The surface our binder covers is a row of helices on a HEAT repeat domain-containing protein from Euryarchaeota. Aromatic and aliphatic side chains lie exposed along it, mixed with lysines, arginines and acidic residues.

Here is the target sequence: MLETENLDVEGIISQVEKDGMEDLINLGRDKDFRIRWNCARIISYILERDPEKIKELKNLLMEMLSDHHRLVRNWASISVLKVARKRPELLGEIAEPYLERFIGGDDYEKFDSLKLLEYIKRNNPKVFEKFKDRIVELSKDDNPVVRYQAKRVLEE

And here is the 86-residue minibinder we start from: SKNIDEKEAKLKKKAEEIMEKVKEKVKEKTGGKSKEEKKTKEYKDLVVKIFFDVLEEADKEDKEDVLLFLIQMSRMNMPNIVKIVN

Predicted structure:
């Protein structure tokens, strides 16, 4: 049972390693947003330890990136960024839909898009160039963290 | 495993250290600006620049983890980075 206050993250990770991803994926589709966002948080820790697991979680992550609840989207986004940072080549087909969804979103989604672009620039310069004009627009964004990150991405 | 809890606690401690250093440098560079001055674009840009400068001085391995941790905490119920330093 996923409770917001006393989530047994280690127990759930142990269960996933023993029994596979099916139960976790089902929890990620629960009607209760609190269960879904805790699932996304657990996924972020799983992918931090083992980025290769993104292959099994790709469809769920894409669903969570479009979740109605902001915290679900944000933790799903962090999960993708953790993979992009360490193993950008594993993102494959995820990077463009991620950017198309988020680069025009709220301030946090804009920031996450800029971090993704920073992480994939060397590995996937074609995707980077596709979004470069959008990065220039974000260097003039109202949010000072977004402006700063956009300028940094353009200088590198 | 308890490794996750230890990592989050370590990140929280490191984030707190960085934010304290940011607060100190902001105070040093702004000389105690008024409430109205702290609403300007120029002030917010300065605070963000100071934050990233302090982060760049941090341990190379931890700086990205600390950044992502701070941004995620801001999403959950905390003010943005600018408000944290004020």
């Amino acid at each position: 049972m996923l409770e917001t206050e006393n989530l047994d993250v280690e127990g759930i990770i142990s269960q996933v390693e023993k029994d596979g991803m099916e139960d976790l994926i089902n929890l990620g589709r629960d009607k209760d947003f609190r269960i879904r966002w805790n699932c996304a948080r657990i996924i972020s820790y799983i992918l931090e330890r083992d980025p290769e697991k993104i292959k099994e979680l790709k469809n769920l992550l894409m669903e969570m990136l479009s979740d109605h609840h902001r915290l679900v989207r944000n933790w799903a986004s962090i999960s993708v960024l953790k993979v992009a940072r360490k193993r950008p080549e594993l993102l494959g087909e995820i990077a463009e839909p991620y950017l198309e969804r988020f680069i025009g979103g709220d301030d946090y989604e804009k920031f996450d898009s800029l971090k993704l672009l920073e992480y994939i620039k060397r590995n996937n310069p074609k995707v980077f160039e596709k979004f470069k004009d959008r990065i220039v627009e974000l260097s003039k964004d109202d949010n000072p963290v977004v402006r700063y990150q956009a300028k940094r991405v353009l200088e590198e | 495993s308890k490794n996750i809890d230890e990592k989050e606690a370590k990140l929280k401690k490191k984030a707190e250290e960085i934010m304290e250093k940011v607060k100190e440098k902001v105070k040093e560079k702004t000389g105690g600006k008024s409430k109205e001055e702290k609403k300007t674009k120029e002030y917010k840009d300065l605070v963000v620049k100071i934050f990233f400068d302090v982060l760049e001085e941090a341990d190379k391995e931890d700086k990205e983890d600390v950044l992502l941790f701070l941004i995620q905490m801001s999403r959950m119920n905390m003010p943005n980075i600018v408000k944290i330093v004020n």

Every structure and binding outcome you will meet is a computed prediction about the interface, untested by experiment.

At the outset, the binder's first helix lies against target V9, Y45 and E48. Its third helix runs along the target from P144 to R152, and its fourth and fifth reach target W75, R85, Y108 and F111. Each trial alters the best design so far, which we call the parent sequence, and is compared with it.

We begin with K7→R in the binder's first helix, where the lysine forms a salt bridge with target E48. Predicted binding is about the same. Arginine makes that bridge too, which suggests that either positive side chain will serve. The parent sequence keeps its lysine.

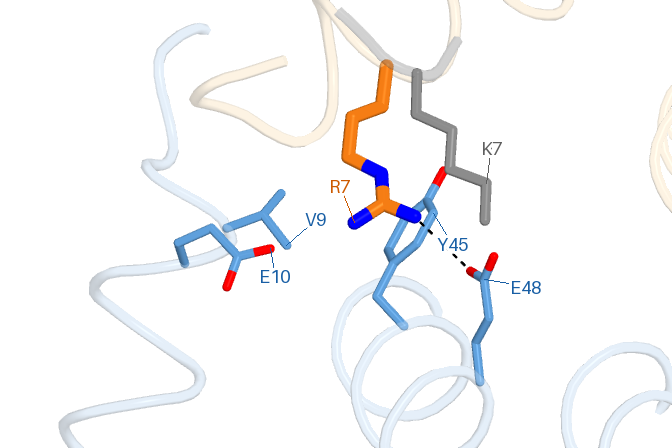
Binder K7→R beside target Y45 and E48, with the old side chain in gray, the new one in orange and target residues in blue. Throughout, dashed lines are the polar contacts of just the one model drawn; a bond that most other predictions lack is treated as absent in the text.

The second trial pairs D45→M with I71→Y. Binder D45, in the third helix, bridges to target R147, while I71, in the fourth, rests on target F111. The result is a large predicted loss. The binder can no longer be placed reliably, so we have no new contacts to read. Methionine gives up a charge and tyrosine may be too bulky, but we cannot divide the blame.

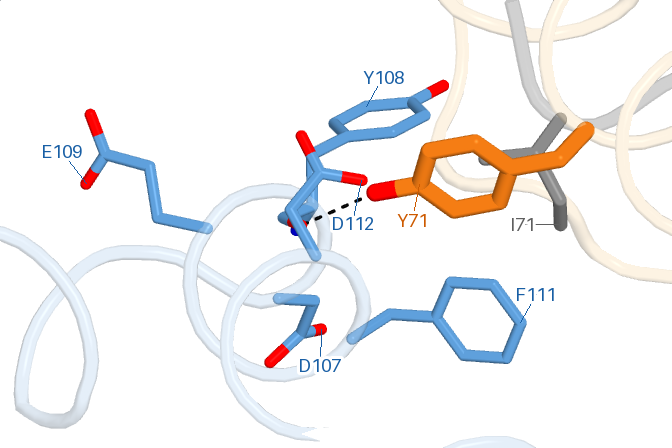
Binder I71→Y among target Y108, F111 and D112.

Next come E61→Q and L68→M. The binder's glutamate has a backbone hydrogen bond with target R85, and its leucine only grazes target I78, L81 and Y119. Expected affinity hardly moves. Methionine settles against target K115, while glutamine keeps just a faint contact with R85. Perhaps the two effects cancel; neither change is kept.

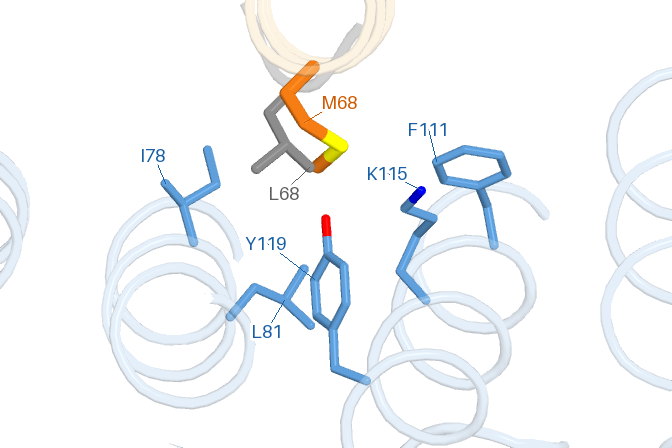
Binder L68→M with target I78, L81, K115 and Y119.

Now consider D45→E with K49→M, on the stretch of the third helix where the aspartate pairs with target R147 and the lysine lies on target Y148. This variant is predicted to bind far worse. Glutamate preserves the salt bridge, but methionine finds no lasting partner, and binder K41 and K44 come away from target R147 and P144. Keeping the negative charge is evidently insufficient here. Either the longer acid or the missing lysine may unseat this part of the helix.

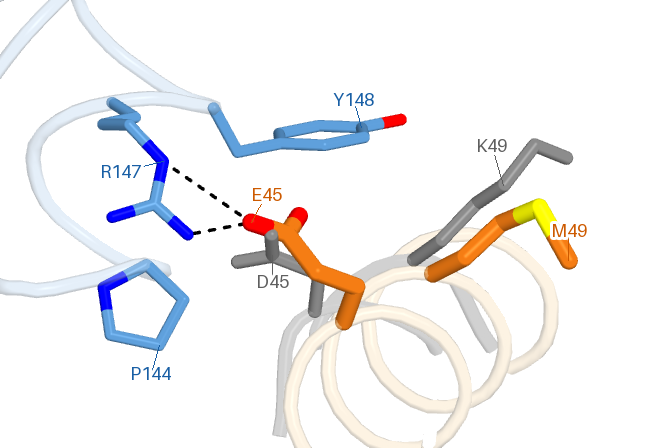
Binder D45→E and K49→M opposite target P144, R147 and Y148.

In the fifth trial we have K2→E and F52→E. Binder K2 brushes target E10, and F52, in the third helix, sits against target V145 and Y148. Predicted binding is much weaker, and no dependable pose emerges. Putting a charge where a ring covered nonpolar surface is the likelier cause, although the other change also brings an acid near target E10.

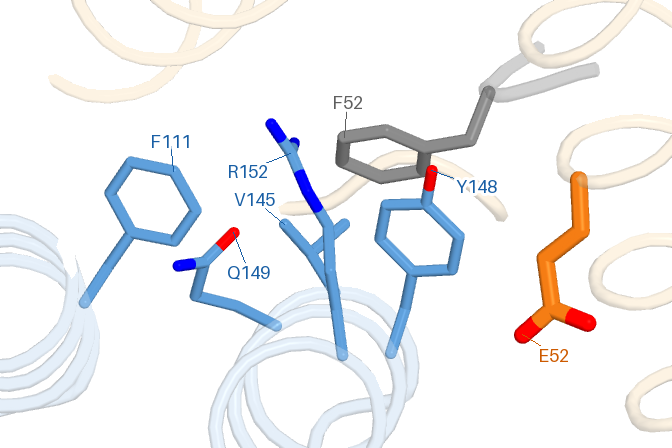
Binder F52→E among target F111, V145, Y148 and R152.

Then take S1→Y with D45→W. The serine at the binder's tip touches target E10, and the aspartate, again, is the partner of target R147. Together they are expected to reduce affinity sharply. Tyrosine makes no stable contact. Tryptophan lies against target R147 and Y148, but the salt bridge is gone, and binder K41 and K44 lose their contacts once more. Three different replacements of D45 have now accompanied large predicted losses. That points to a need for a short acid, though each came with a second change.

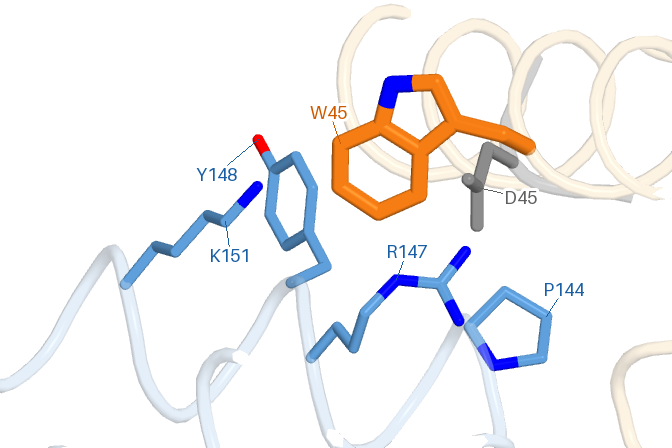
Binder D45→W beside target P144, R147, Y148 and K151.

The seventh trial is N3→T, at a first-helix position with no regular target contact. There is no appreciable predicted gain or loss. Threonine does not engage the target either, which probably explains the indifference, even though binder K7 and V85 pick up contacts. Our parent sequence is still the starting design.

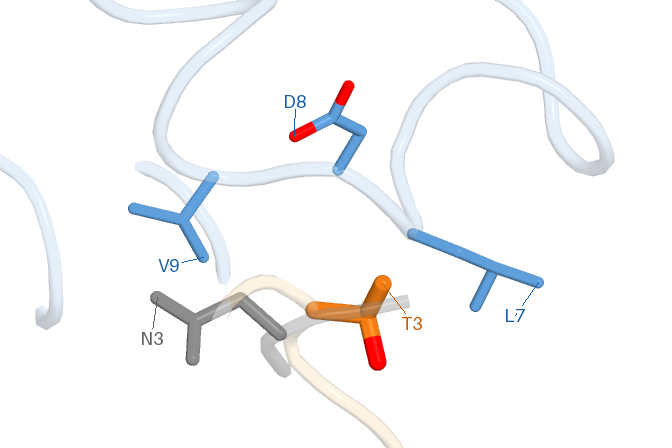
Binder N3→T with target L7, D8 and V9.

Next we have L68→F and P79→F. Recall that the leucine, in the fourth helix, only skims target I78, L81 and Y119; the proline, in the fifth, has no consistent partner. The pair is predicted to improve binding, and both changes enter the parent sequence.

Binder F68 now presses against target L81, K82, R85 and Y119, while F79 meets target D107, Y108, F111, N143 and V145. The pose shifts as well, bringing binder F52 onto target F111, binder I71 onto target I78 and binder M73 onto target W75, at the cost of some other contacts. The rings plausibly fill space that the smaller residues left open. Notice that lysine and arginine have long carbon stems, so even a charged patch can receive a ring. We cannot say which phenylalanine matters more.

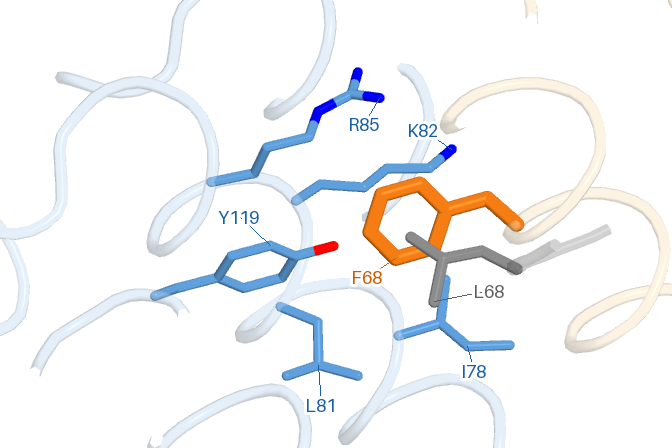
Binder L68→F among target L81, K82, R85 and Y119.

The ninth trial combines I4→L and K41→M. Binder I4 lies against target E10 and Y45, with a backbone hydrogen bond to E10. Binder K41 leans on target R147, placing two positive charges close together. The changes are predicted to impair binding severely. With no trustworthy pose, contacts cannot explain why. The branched shape of isoleucine may matter, or the lysine may contribute more than its charge suggests. Both changes are dropped.

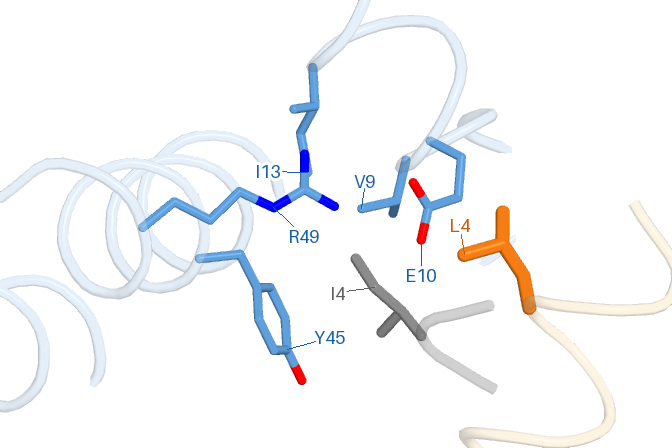
Binder I4→L, overlaid on the parent's pose, near target V9, E10 and Y45.

Now for K33→L and I71→L. The lysine is in a binder loop with no settled target contact, and the isoleucine touches target I78 and F111. This design is predicted to bind better, so it becomes the parent sequence. Binder L33 stays unengaged, L71 rests on target F111, and neighbouring F68 takes up target I78. Leucine may fit this nonpolar spot more comfortably, but the contacts offer little explanation, and the loop change could contribute.

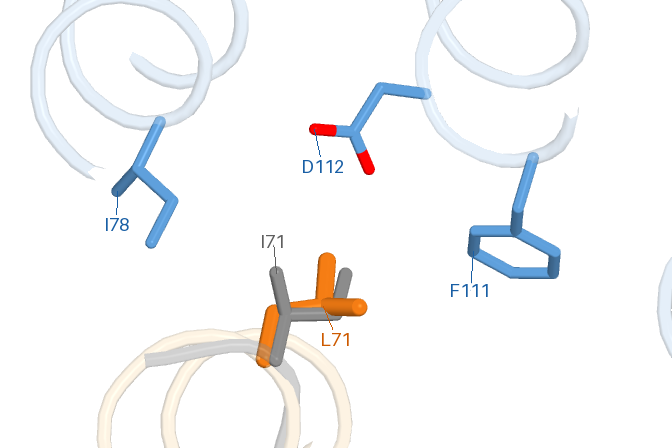
Binder I71→L beside target I78, F111 and D112.

The eleventh trial is M76→E, in the fifth helix, where the methionine has a backbone hydrogen bond with target Y108. The change is expected to enhance affinity, and we carry it forward. Yet glutamate scarcely reaches Y108. Farther off, binder K63 leaves the like charge of target R152 and gains a backbone hydrogen bond with target R85, while binder E64 settles onto target Y119. The change stands alone, so it earns the credit, but its effect seems indirect, perhaps through a small adjustment in how the binder sits.

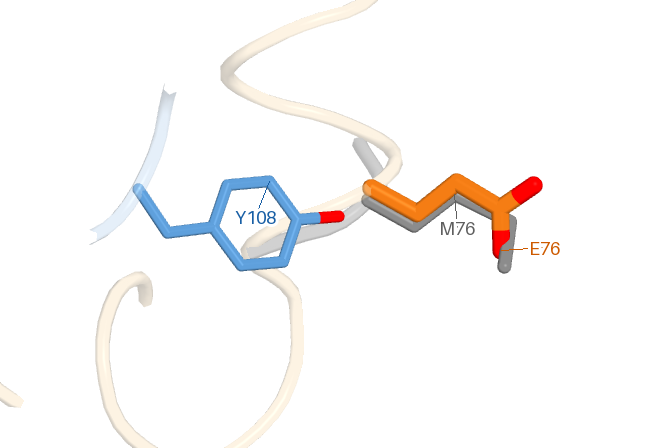
Binder M76→E next to target Y108.

We turn to K7→R with Q72→E. The lysine bridges to target E48; the glutamine, in the fourth helix, lies on target W75 and I78 and hydrogen bonds to target K82. Predicted binding stays level, and the parent sequence stands. Arginine retains its bridge. Glutamate keeps the packing and forms a salt bridge with K82, but it also sits near the negative target E48, so attraction and repulsion may offset each other.

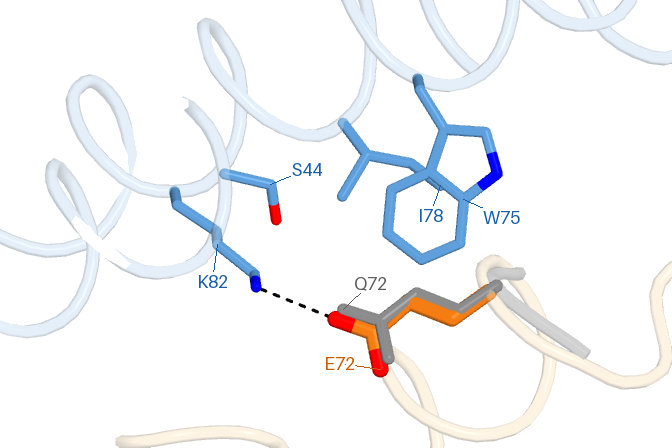
Binder Q72→E with target W75, I78 and K82.

The thirteenth trial brings F52→Y and K63→V. By now binder F52 contacts target F111, V145 and Y148, and K63, in a loop, has its backbone hydrogen bond with target R85. Here we get a predicted loss. Tyrosine keeps Y148 but trades F111 and V145 for target R152, and valine has no lasting contact. The added hydroxyl may draw the ring toward more polar surroundings, although the lost loop bond could matter too.

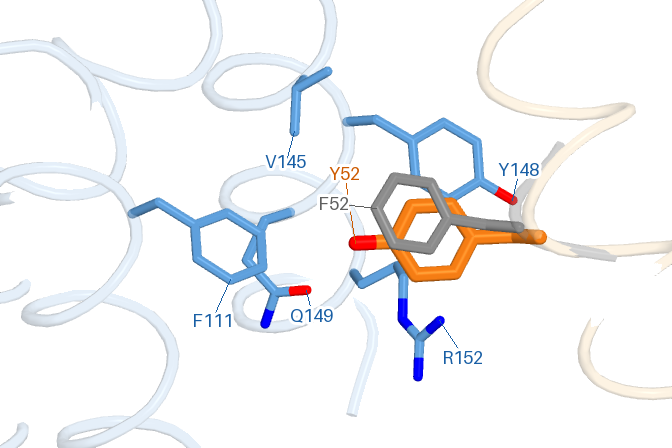
Binder F52→Y among target F111, V145, Y148 and R152.

Moving to the fifth helix, we try N77→T and M78→F. The asparagine has no steady partner, while the methionine rests on target F111. Predicted binding is weaker. Threonine remains unengaged, and the new ring reaches target F111 and V145, just as binder F52 loses both. The two rings probably compete for one patch. F52's position gave up those same contacts in the previous trial, though neither trial isolates a cause. The parent sequence is unchanged.

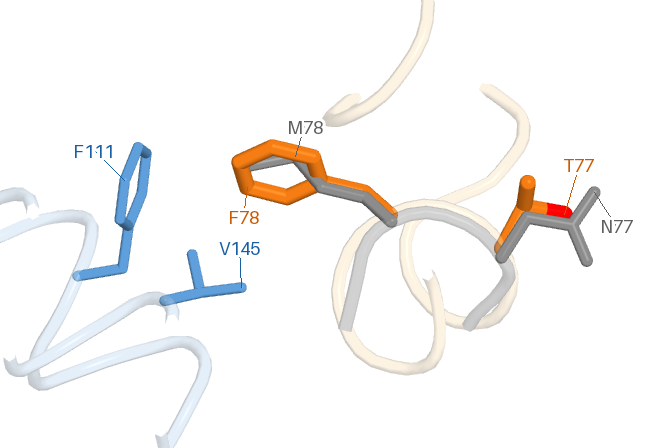
Binder M78→F and N77→T with target F111 and V145.

Next, Q72→E is paired with M73→N. The binder's glutamine contacts target W75, I78 and K82, and its methionine just brushes W75. The variant is predicted to bind about as well as the parent sequence, and is not adopted. Glutamate again bridges to target K82 while approaching target E48, and asparagine makes no stable contact. The same balance of charges seems to apply, and the methionine's light touch appears dispensable.

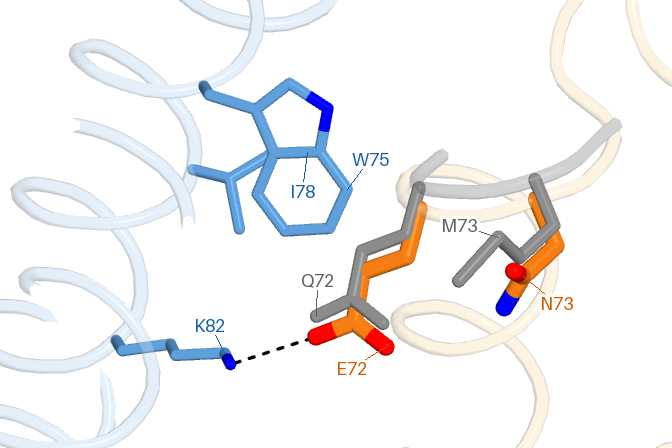
Binder Q72→E and M73→N beside target W75, I78 and K82.

In the sixteenth trial, K7→R is made alone on the current parent sequence, whose lysine still pairs with target E48. Expected affinity is essentially unchanged, so lysine stays. Arginine holds the bridge, and binder E8 gains packing against target Y45. Once again, the two positive side chains look interchangeable.

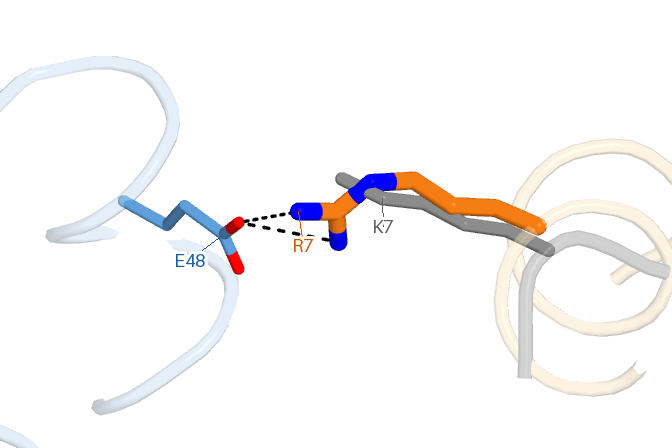
Binder K7→R opposite target E48.

The best design, then, is the one from the eleventh trial. It carries K33→L, L68→F, I71→L, M76→E and P79→F, and it is predicted to bind far better than the starting design.

Its sequence is: SKNIDEKEAKLKKKAEEIMEKVKEKVKEKTGGLSKEEKKTKEYKDLVVKIFFDVLEEADKEDKEDVLFFLLQMSRENMFNIVKIVN

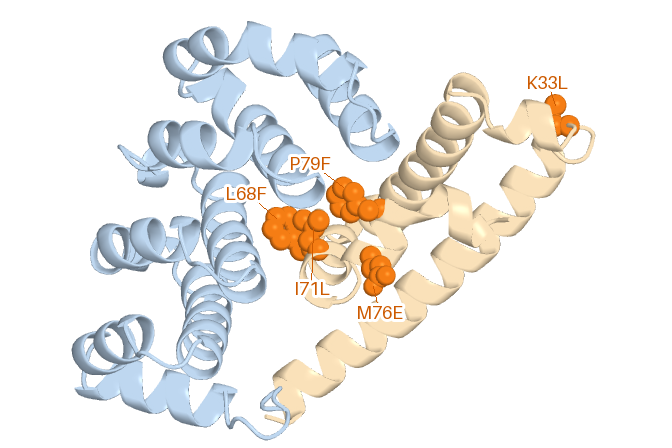
The whole final complex, with the target in pale blue, the binder in pale orange and side chains that differ from the start as orange spheres.

So what does this target want? The predictions favor a nonpolar centre, with binder F52, L71, M78 and F79 gathered around target F111, and F52 and F79 also covering target V145. Alongside it, they favor phenylalanine at binder position 68, against target L81, K82, R85 and Y119. Around that centre, the favored design matches charges: binder D45 with target R147 and K151, E56 with target R152, E64 with target K115, D65 with target R85, and R75 with target D112. Glutamate is preferred to methionine at binder position 76, for unclear reasons. Position 7 accepts lysine or arginine, and position 72 glutamine or glutamate.

The cautions come from paired changes, so hold them more loosely. The predictions argue against a charge or hydroxyl at binder position 52, against aromatic rings at 71 and 78, and against replacing the short acid at 45. They also favor leaving binder I4 on target Y45, and binder K41 and K49 along target R147 and Y148. Above all, they favor adding rings where the target's surface is loosely covered, while leaving room for the side chains already seated there.